Scientist: The target is a rubrerythrin diiron-binding domain-containing protein from Aneurinibacillus: MNLYTSDITQGYSPYPFAFIPIQYQAQPVPPSYQMYQTNLQAVLPLLQQAVQGERNDELFYNYLIQNAPSNQDREIIVSIRDDERRHRQMFKQMYYALTGRIIESTNNESFERPPSYLAGIEKAIFGELSAVELYRKIYFTIPNIVFKNMVFEILTDEIKHASKYNFLYAKNK

The starting design is a 72-residue minibinder: MTEAQKERKYDYMEDINGIKELIRIYIAYLEEAIKNDSSEELKENYRNHIKHLKKVLEEHQQEAKEWLEENQ

A model of the two together, with the target as the first chain:
């Protein structure tokens, strides 16, 4: 349903600033304004990196979809690619809430084509595992509990994707 | 149309759809704030976001239209 949007309190300035619920400020060790600004500076480039990485992965996964040897493989990769599209929008939403600015889609840089479908699947496994590490860093840095919950969903999806690609690898080796 | 042009067109569409979704989100926030008799400061903040996002949407739609005309 809308578990991720059930925040009971929302207070912030009109432009262009972070969307910070009031009760988030009642932490065991309350963050100082200086610490909040430091965390914001650290997380914004990570969000931009995440948006670009999700788009690059989408392009790569479109290639794998086109080269899938069976309907089962294709449907699994399509489900992963569709998750990447959703994750990109979620990161953009967090960035807008924090900055009042829209992350523009960047230039579509080509990915390196793997020497085979199976090599591509292997590359995808480790790409998804790398994304887990980046998104865990975002999770620990982002101060808002609603955004932490969103990042947690995305993070666990990347683990799910790595498992799905492992299945495809084992199936096709 | 080339593969690069198809991907560029998709990016325009996804940016526009993302902005539309943000507008829907902030309209829902405003509606909830009105229903709950929230502060005027909070309601005005949501109205300002909606106004800004609508302007950004129009700009992106115009840019996409111009790109499509140049690449058709």
């Amino acid at each position: 349903m809308n578990l991720y949007t059930s925040d009971i309190t929302q207070g912030y300035s009109p432009y262009p600033f972070a969307f910070i619920p009031i009760q988030y400020q009642a932490q065991p060790v309350p963050p100082s304004y200086q610490m909040y600004q430091t965390n914001l500076q650290a997380v914004l480039p990570l969000l931009q990196q995440a948006v670009q990485g999700e788009r690059n992965d989408e392009l790569f996964y479109n290639y794998l979809i086109q080269n899938a040897p069976s309907n089962q493989d294709r449907e699994i990769i399509v489900s992963i690619r569709d998750d990447e599209r959703r994750h990109r929008q979620m990161f953009k939403q967090m960035y807008y809430a924090l900055t009042g600015r829209i992350i523009e889609s960047t230039n579509n840089e080509s990915f390196e084509r793997p020497p085979s479908y199976l090599a591509g699947i292997e590359k995808a496994i480790f790409g998804e595992l790398s994304a887990v590490e980046l998104y865990r860093k975002i999770y620990f840095t982002i101060p808002n509990i609603v955004f932490k919950n969103m990042v947690f969903e995305i993070l666990t999806d990347e683990i799910k994707h790595a498992s799905k690609y492992n299945f495809l690898y084992a199936k096709n080796k | 149309m080339t593969e690069a042009q198809k991907e560029r067109k998709y990016d325009y569409m996804e940016d526009i759809n993302g902005i539309k979704e943000l507008i829907r989100i902030y309209i829902a926030y405003l509606e909830e704030a009105i229903k709950n008799d929230s502060s005027e400061e909070l309601k005005e903040n949501y109205r300002n976001h909606i106004k800004h996002l609508k302007k950004v949407l129009e700009e992106h739609q115009q840019e996409a239209k111009e790109w499509l005309e140049e690449n058709q």

How does it sit?

Colleague: On binder helix 1, E7 and D11 form salt bridges with target R55, and D15 with target K92. Binder L22 and Y26 join H49, H52 and L53 from helix 2 around target Y96. All structures and changes in binding here are computed rather than measured.

Scientist: Binder H49 touches target Y12 and Y96, hydrogen-bonding to the latter. With H49→F, does the binder become less sticky?

Colleague: Yes, far less, by prediction. No reliable pose emerges, perhaps because phenylalanine cannot make that hydrogen bond.

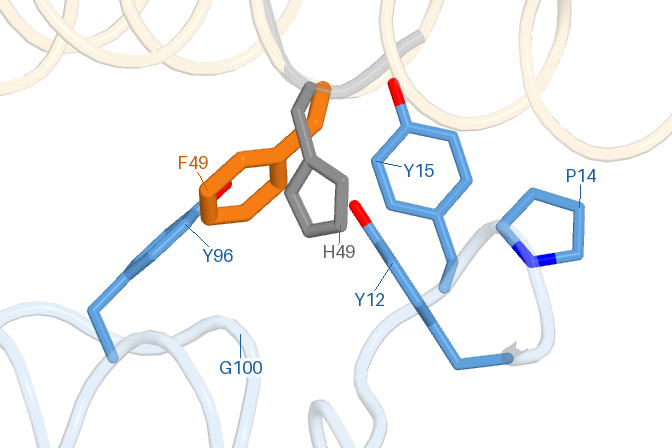
H49→F is overlaid on the earlier pose near target Y12 and Y96, with the old side chain gray, the new orange and target residues blue. Here and below, any dashes link polar atoms that lie close in one sampled model; the discussion ignores those that don't recur across predictions.

Scientist: Binder E14 has a backbone hydrogen bond with target Q89. Would binding be better or worse after E14→D?

Colleague: Better, as modelled, so this becomes the reference, the design to build on and compare against. The pose shifts, and D14 hydrogen-bonds to Q89 and forms salt bridges with target R88 and K92. The shorter acid probably fits between those positive charges.

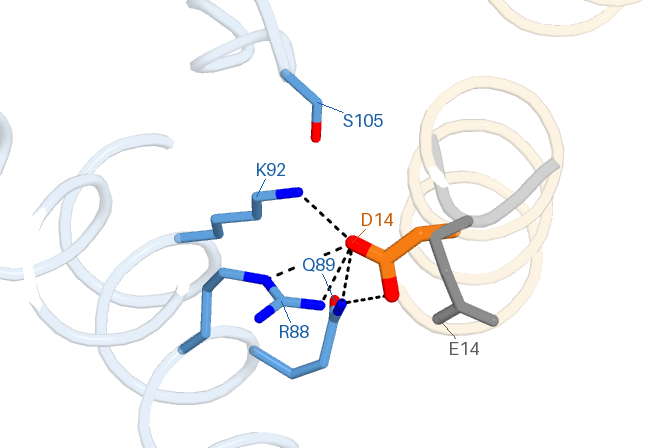
E14→D is shown with target R88, Q89 and K92.

Scientist: Binder Y10 touches target R55 and hydrogen-bonds to E58 and R85; binder N17 has no lasting contact. Would Y10→F with N17→E make binding worse or better?

Colleague: Better, in the prediction, and both carry forward. In a shifted pose, F10 lies against target R55, E58 and L59, while E17 grazes target Q89. Nonpolar packing may compensate for the lost hydroxyl, but neither mutation is isolated.

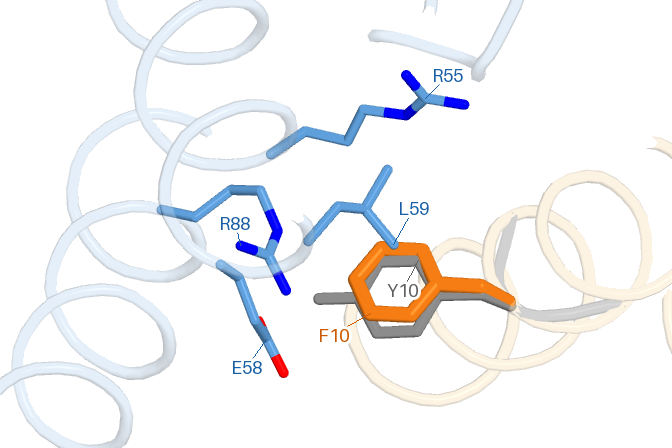
Y10→F is shown in the new pose with target R55, E58 and L59.

Scientist: Binder D15 hydrogen-bonds twice to target S105, and binder R24 touches target I8 and G11. What's the verdict on D15→T with R24→E?

Colleague: Unfavourable, with far weaker predicted binding. T15 meets target E104 but keeps only the bond to S105's backbone, and E24 has no stable partner. Either loss could matter.

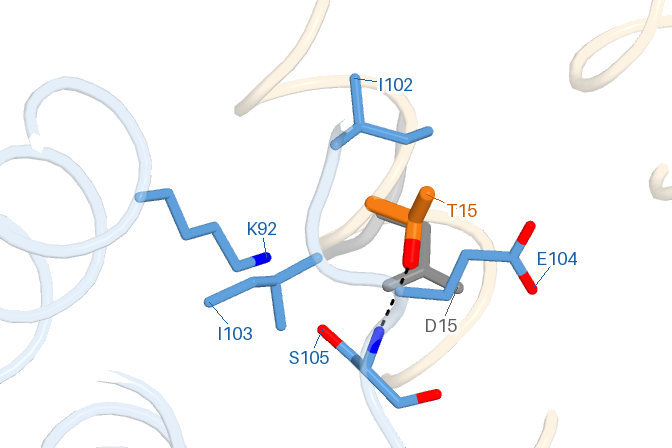
D15→T is shown with target E104 and S105.

Scientist: Binder Y46 touches target I22, and binder H49 bonds to target Y96. Does Y46→H with H49→M give better affinity than the reference has?

Colleague: No, much poorer predicted affinity, with no dependable pose. Losing H49's hydrogen bond is again a suspect, though Y46→H may contribute.

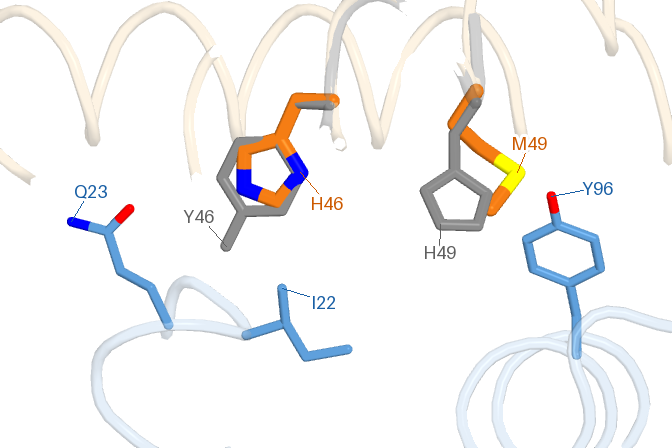
H49→M and Y46→H are overlaid on the earlier pose near target I22 and Y96.

Scientist: Binder G18 grazes target Q89, while binder I50 has no stable contact. Is G18→I with I50→V a help, a hindrance or neither?

Colleague: A large predicted hindrance. I18 presses against target Q89 and K92, V50 stays unengaged, and binder E7 and F10 leave target L59. Added bulk may displace helix 1.

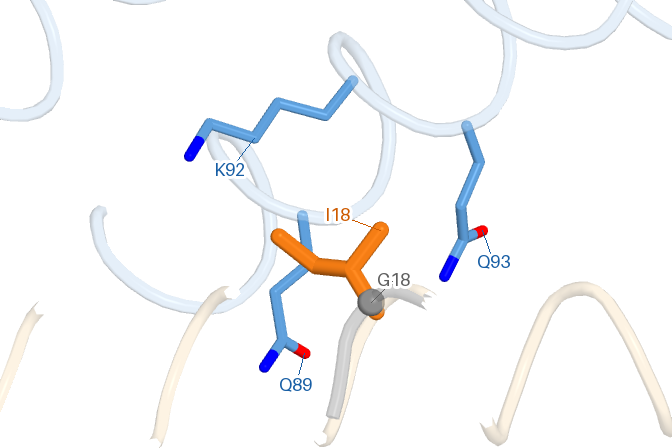
G18→I is shown in the new pose with target Q89 and K92.

Scientist: Binder I25 rests on target Q93. With I25→F, plus I50→F away from the interface, is the binder less sticky?

Colleague: Yes, much less, as computed. F25 still touches Q93 and F50 gains no partner, but the shifted binder loses some packing with target L59 and I102. The rings may disturb the binder's own packing.

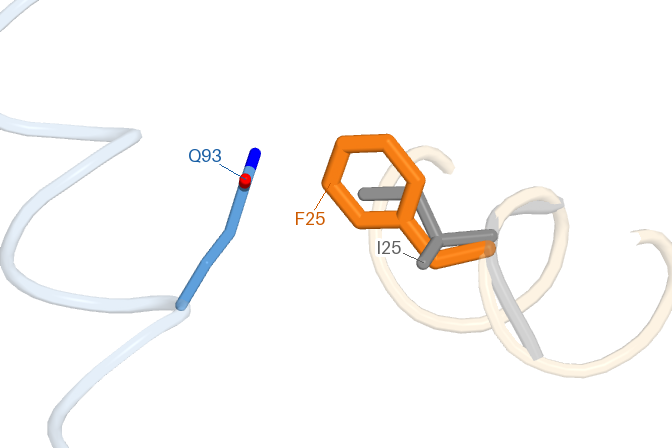
I25→F is shown in the new pose with target Q93.

Scientist: Binder D14 bridges target R88 and K92, and binder Y26 touches target Y96. Better or worse after D14→E with Y26→F?

Colleague: Far worse, by prediction, and the pose is uncertain. Undoing the earlier gain at 14 probably contributes; the role of Y26's hydroxyl is unresolved.

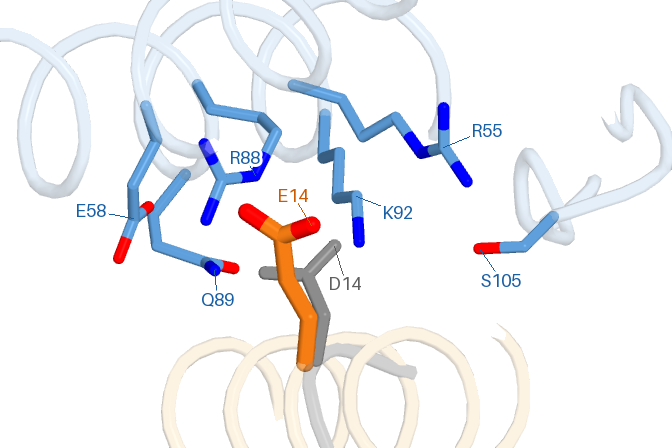
D14→E is overlaid on the earlier pose near target R88 and K92.

Scientist: Binder K54 only brushes target L3. Would K54→M make binding worse or better?

Colleague: Neither, as modelled, so the reference stays. M54 has no lasting contact, and there was probably little to lose.

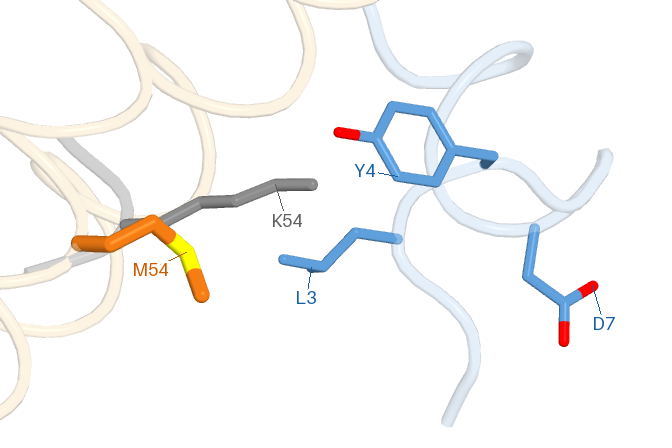
K54→M is shown with target L3, Y4 and D7.

Scientist: Binder Y29 hydrogen-bonds to target Q93. What's the verdict on Y29→W?

Colleague: Unfavourable, with much weaker computed binding. W29 meets target P21 instead, and binder F10 loses target L59. The larger ring seems to sacrifice the bond and move the binder.

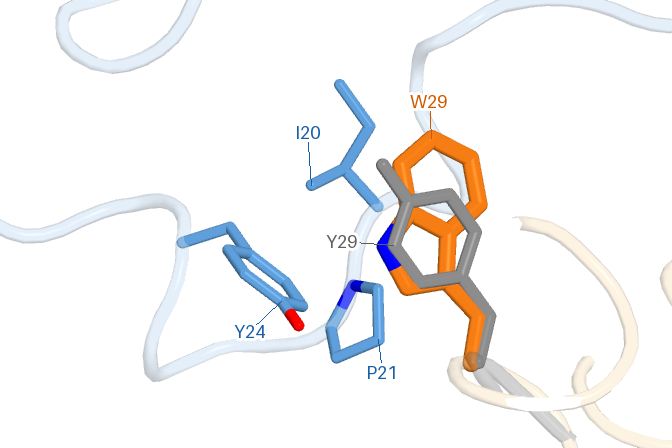
Y29→W is shown in the new pose with target I20, P21 and Y24.

Scientist: Back to binder K54, brushing target L3. Does K54→E improve affinity over the reference?

Colleague: No, predicted affinity is about equal, and K54 stays. The pose shifts and E54 finds no stable partner, suggesting charge matters little here.

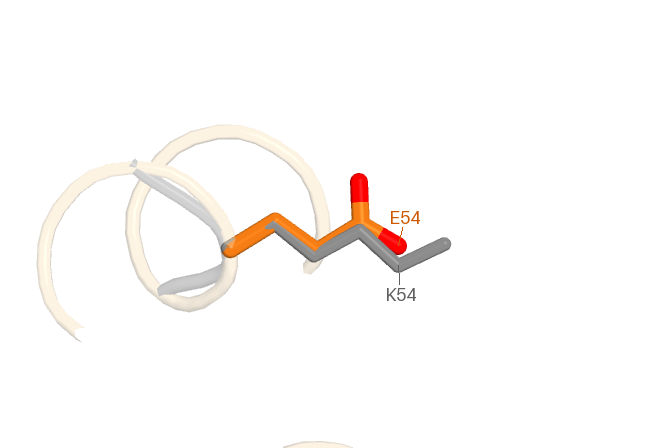
K54→E is shown in the new pose, with no target residue close enough to draw.

Scientist: Binder I19 and L53 touch target I102, and L53 also meets target Y96. Is I19→V with L53→K a help or a hindrance?

Colleague: A major predicted hindrance, leaving no trustworthy pose. Shrinking one side chain and charging the other may spoil this hydrophobic patch.

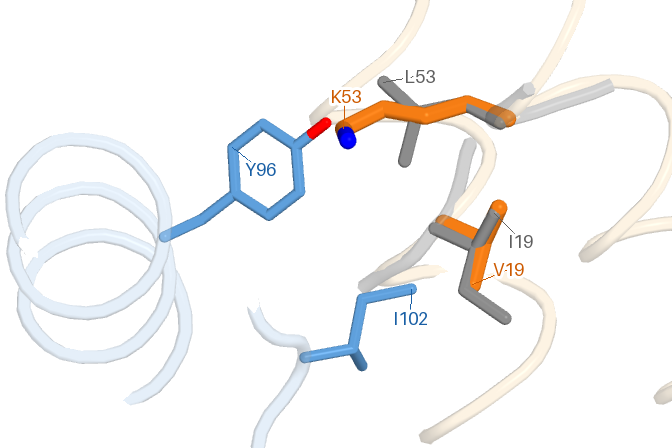
L53→K and I19→V are overlaid on the earlier pose near target Y96 and I102.

Scientist: Binder N45 has no lasting target contact. With N45→Y, does the binder become less sticky?

Colleague: No, it is predicted to be stickier, making this the reference. Y45 lies against target P21 and Y24. As the pose shifts, binder Y29, E41 and L42 gain target A18, Y24 and I20, respectively. The ring appears to extend the interface over a largely nonpolar stretch.

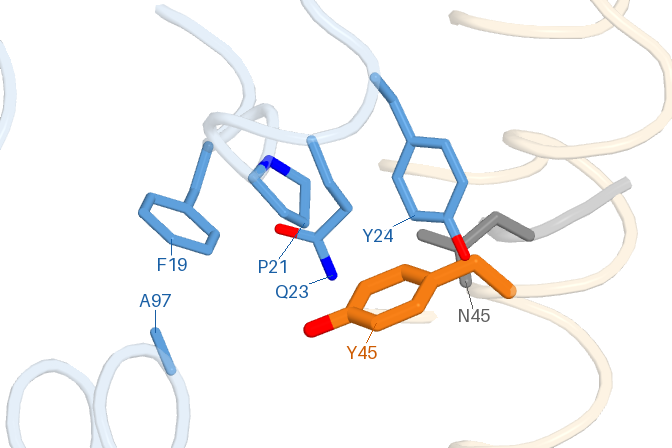
N45→Y is shown with target F19, P21 and Y24.

Scientist: Binder D14 pairs with target R88 and K92, and binder E41 touches target Y24. Better or worse after D14→E with E41→W?

Colleague: Far worse, as computed, with no reliable pose. Glutamate at 14 is again a plausible cause, though the tryptophan may also fit poorly.

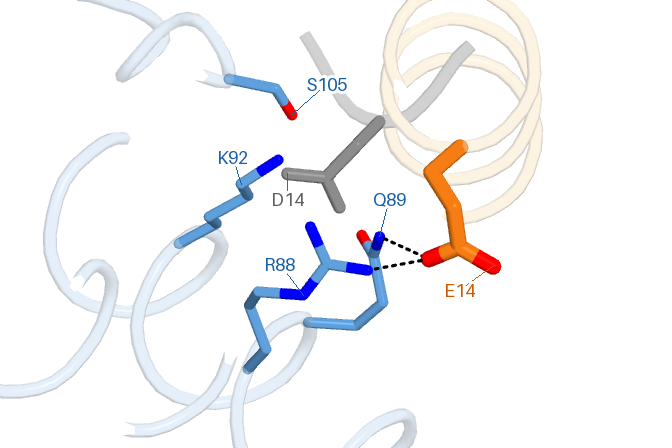
D14→E is shown with target R88, Q89 and K92.

Scientist: Binder E7 pairs with target R55 and touches L59; binder V56 touches target I102. Would E7→N with V56→L make binding worse or better?

Colleague: Better, by prediction, and both join the reference. N7 hydrogen-bonds to the backbone of target N108, while L56 keeps I102. Binder D15 also no longer sits near the like charge of target E104. Any of these could help, so neither mutation gets sole credit.

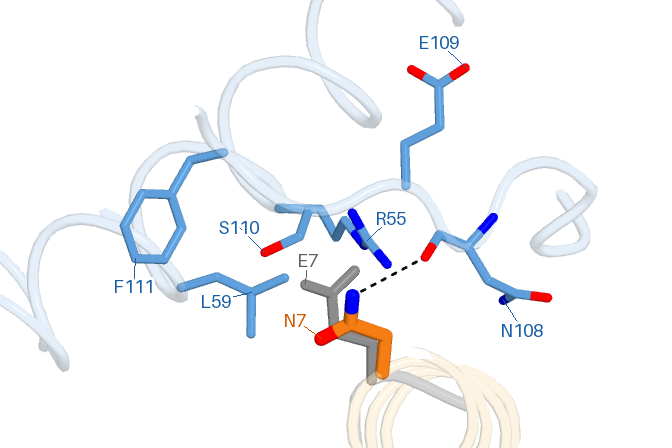
E7→N is shown with target R55, L59 and N108.

Scientist: Binder E17 grazes target Q89, and binder H52 rests on target Y96. What's the verdict on E17→N with H52→R?

Colleague: Neutral. Predicted binding is similar, and neither is kept. N17 still grazes Q89, while R52 hydrogen-bonds to the backbone of target G100, possibly an even trade.

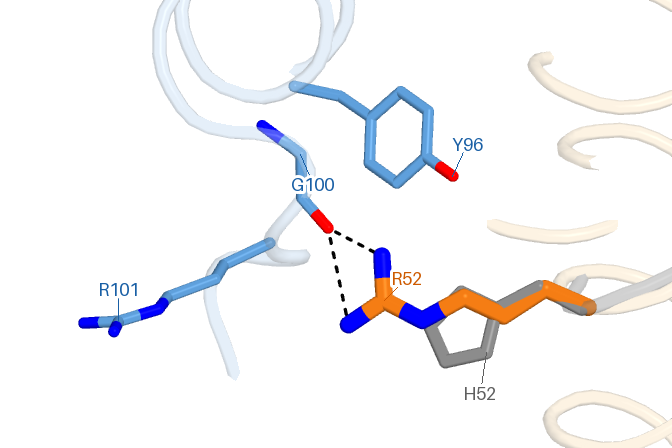
H52→R is shown with target Y96 and G100.

Scientist: Binder F10 touches target E58 and L59, and binder Y45 covers target P21 and Y24. Does F10→W with Y45→H give better affinity?

Colleague: No, poorer predicted affinity. W10 additionally reaches target R55 and R88, but H45 disengages and the pose shifts. Losing the tyrosine's packing may outweigh any gain.

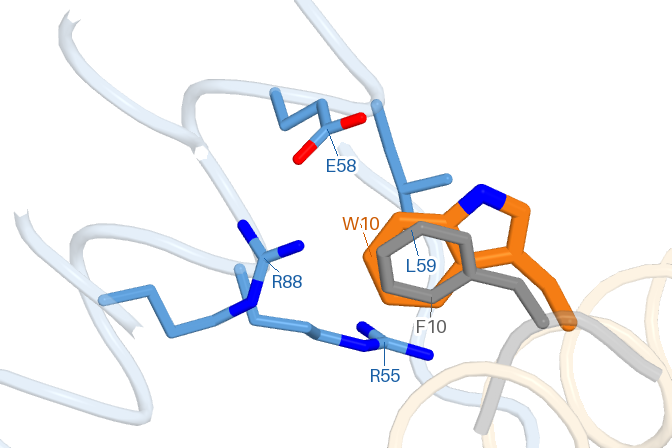
F10→W is shown with target R55, E58, L59 and R88.

Scientist: Binder L22 and L53 touch target Y96, and L22 also meets target Q93. Is L22→V with L53→F a help, a hindrance or neither?

Colleague: A large hindrance, as modelled, with no convincing pose. The fit around Y96 may depend on leucine's shape as well as its hydrophobicity.

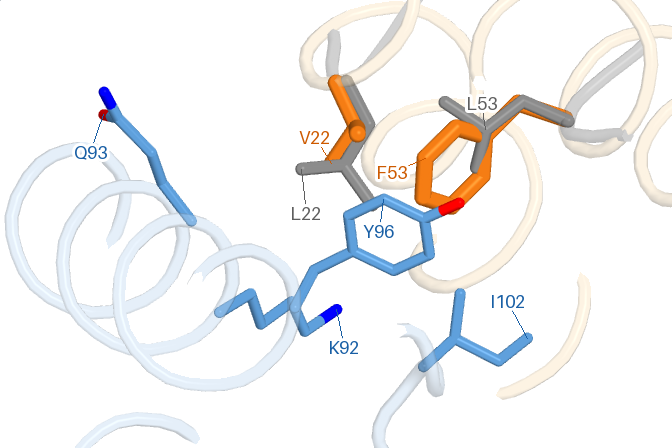
L22→V and L53→F are overlaid on the earlier pose near target Q93 and Y96.

Scientist: Which design comes out best?

Colleague: The one carrying E7→N, Y10→F, E14→D, N17→E, N45→Y and V56→L, predicted to bind far better than the start, with a confidently modelled interface: MTEAQKNRKFDYMDDIEGIKELIRIYIAYLEEAIKNDSSEELKEYYRNHIKHLKKLLEEHQQEAKEWLEENQ

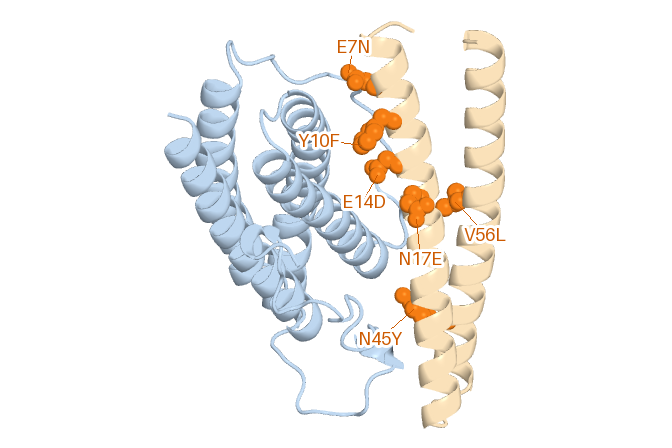
The final complex is shown with the target pale blue, the binder pale orange and mutated side chains as orange spheres.

Scientist: So what does this target want from a binder?

Colleague: The predictions favor three patches. One is mostly polar: a short acid at binder 14 for target R88 and K92, with binder D11 and D15 engaging target R55 and S105. Alongside, binder F10 covers target L59, and binder N7 bonds to target N108.

The second surrounds target Y96 and I102, with a hydrogen-bonding histidine at binder 49, tyrosine at 26, and aliphatic side chains at 19, 22, 53 and 56. In the third, binder tyrosines 29, 45 and 46 meet the target stretch from A18 to Y24.

The predictions argue against glutamate at binder 14, tryptophan at 29 and nonpolar replacements at 49. Paired mutations suggest, less firmly, avoiding bulk at 18 and 25, threonine at 15, and charge or a ring at 53. Binder 54 tolerates both substitutions, as do 17 and 52 when changed together.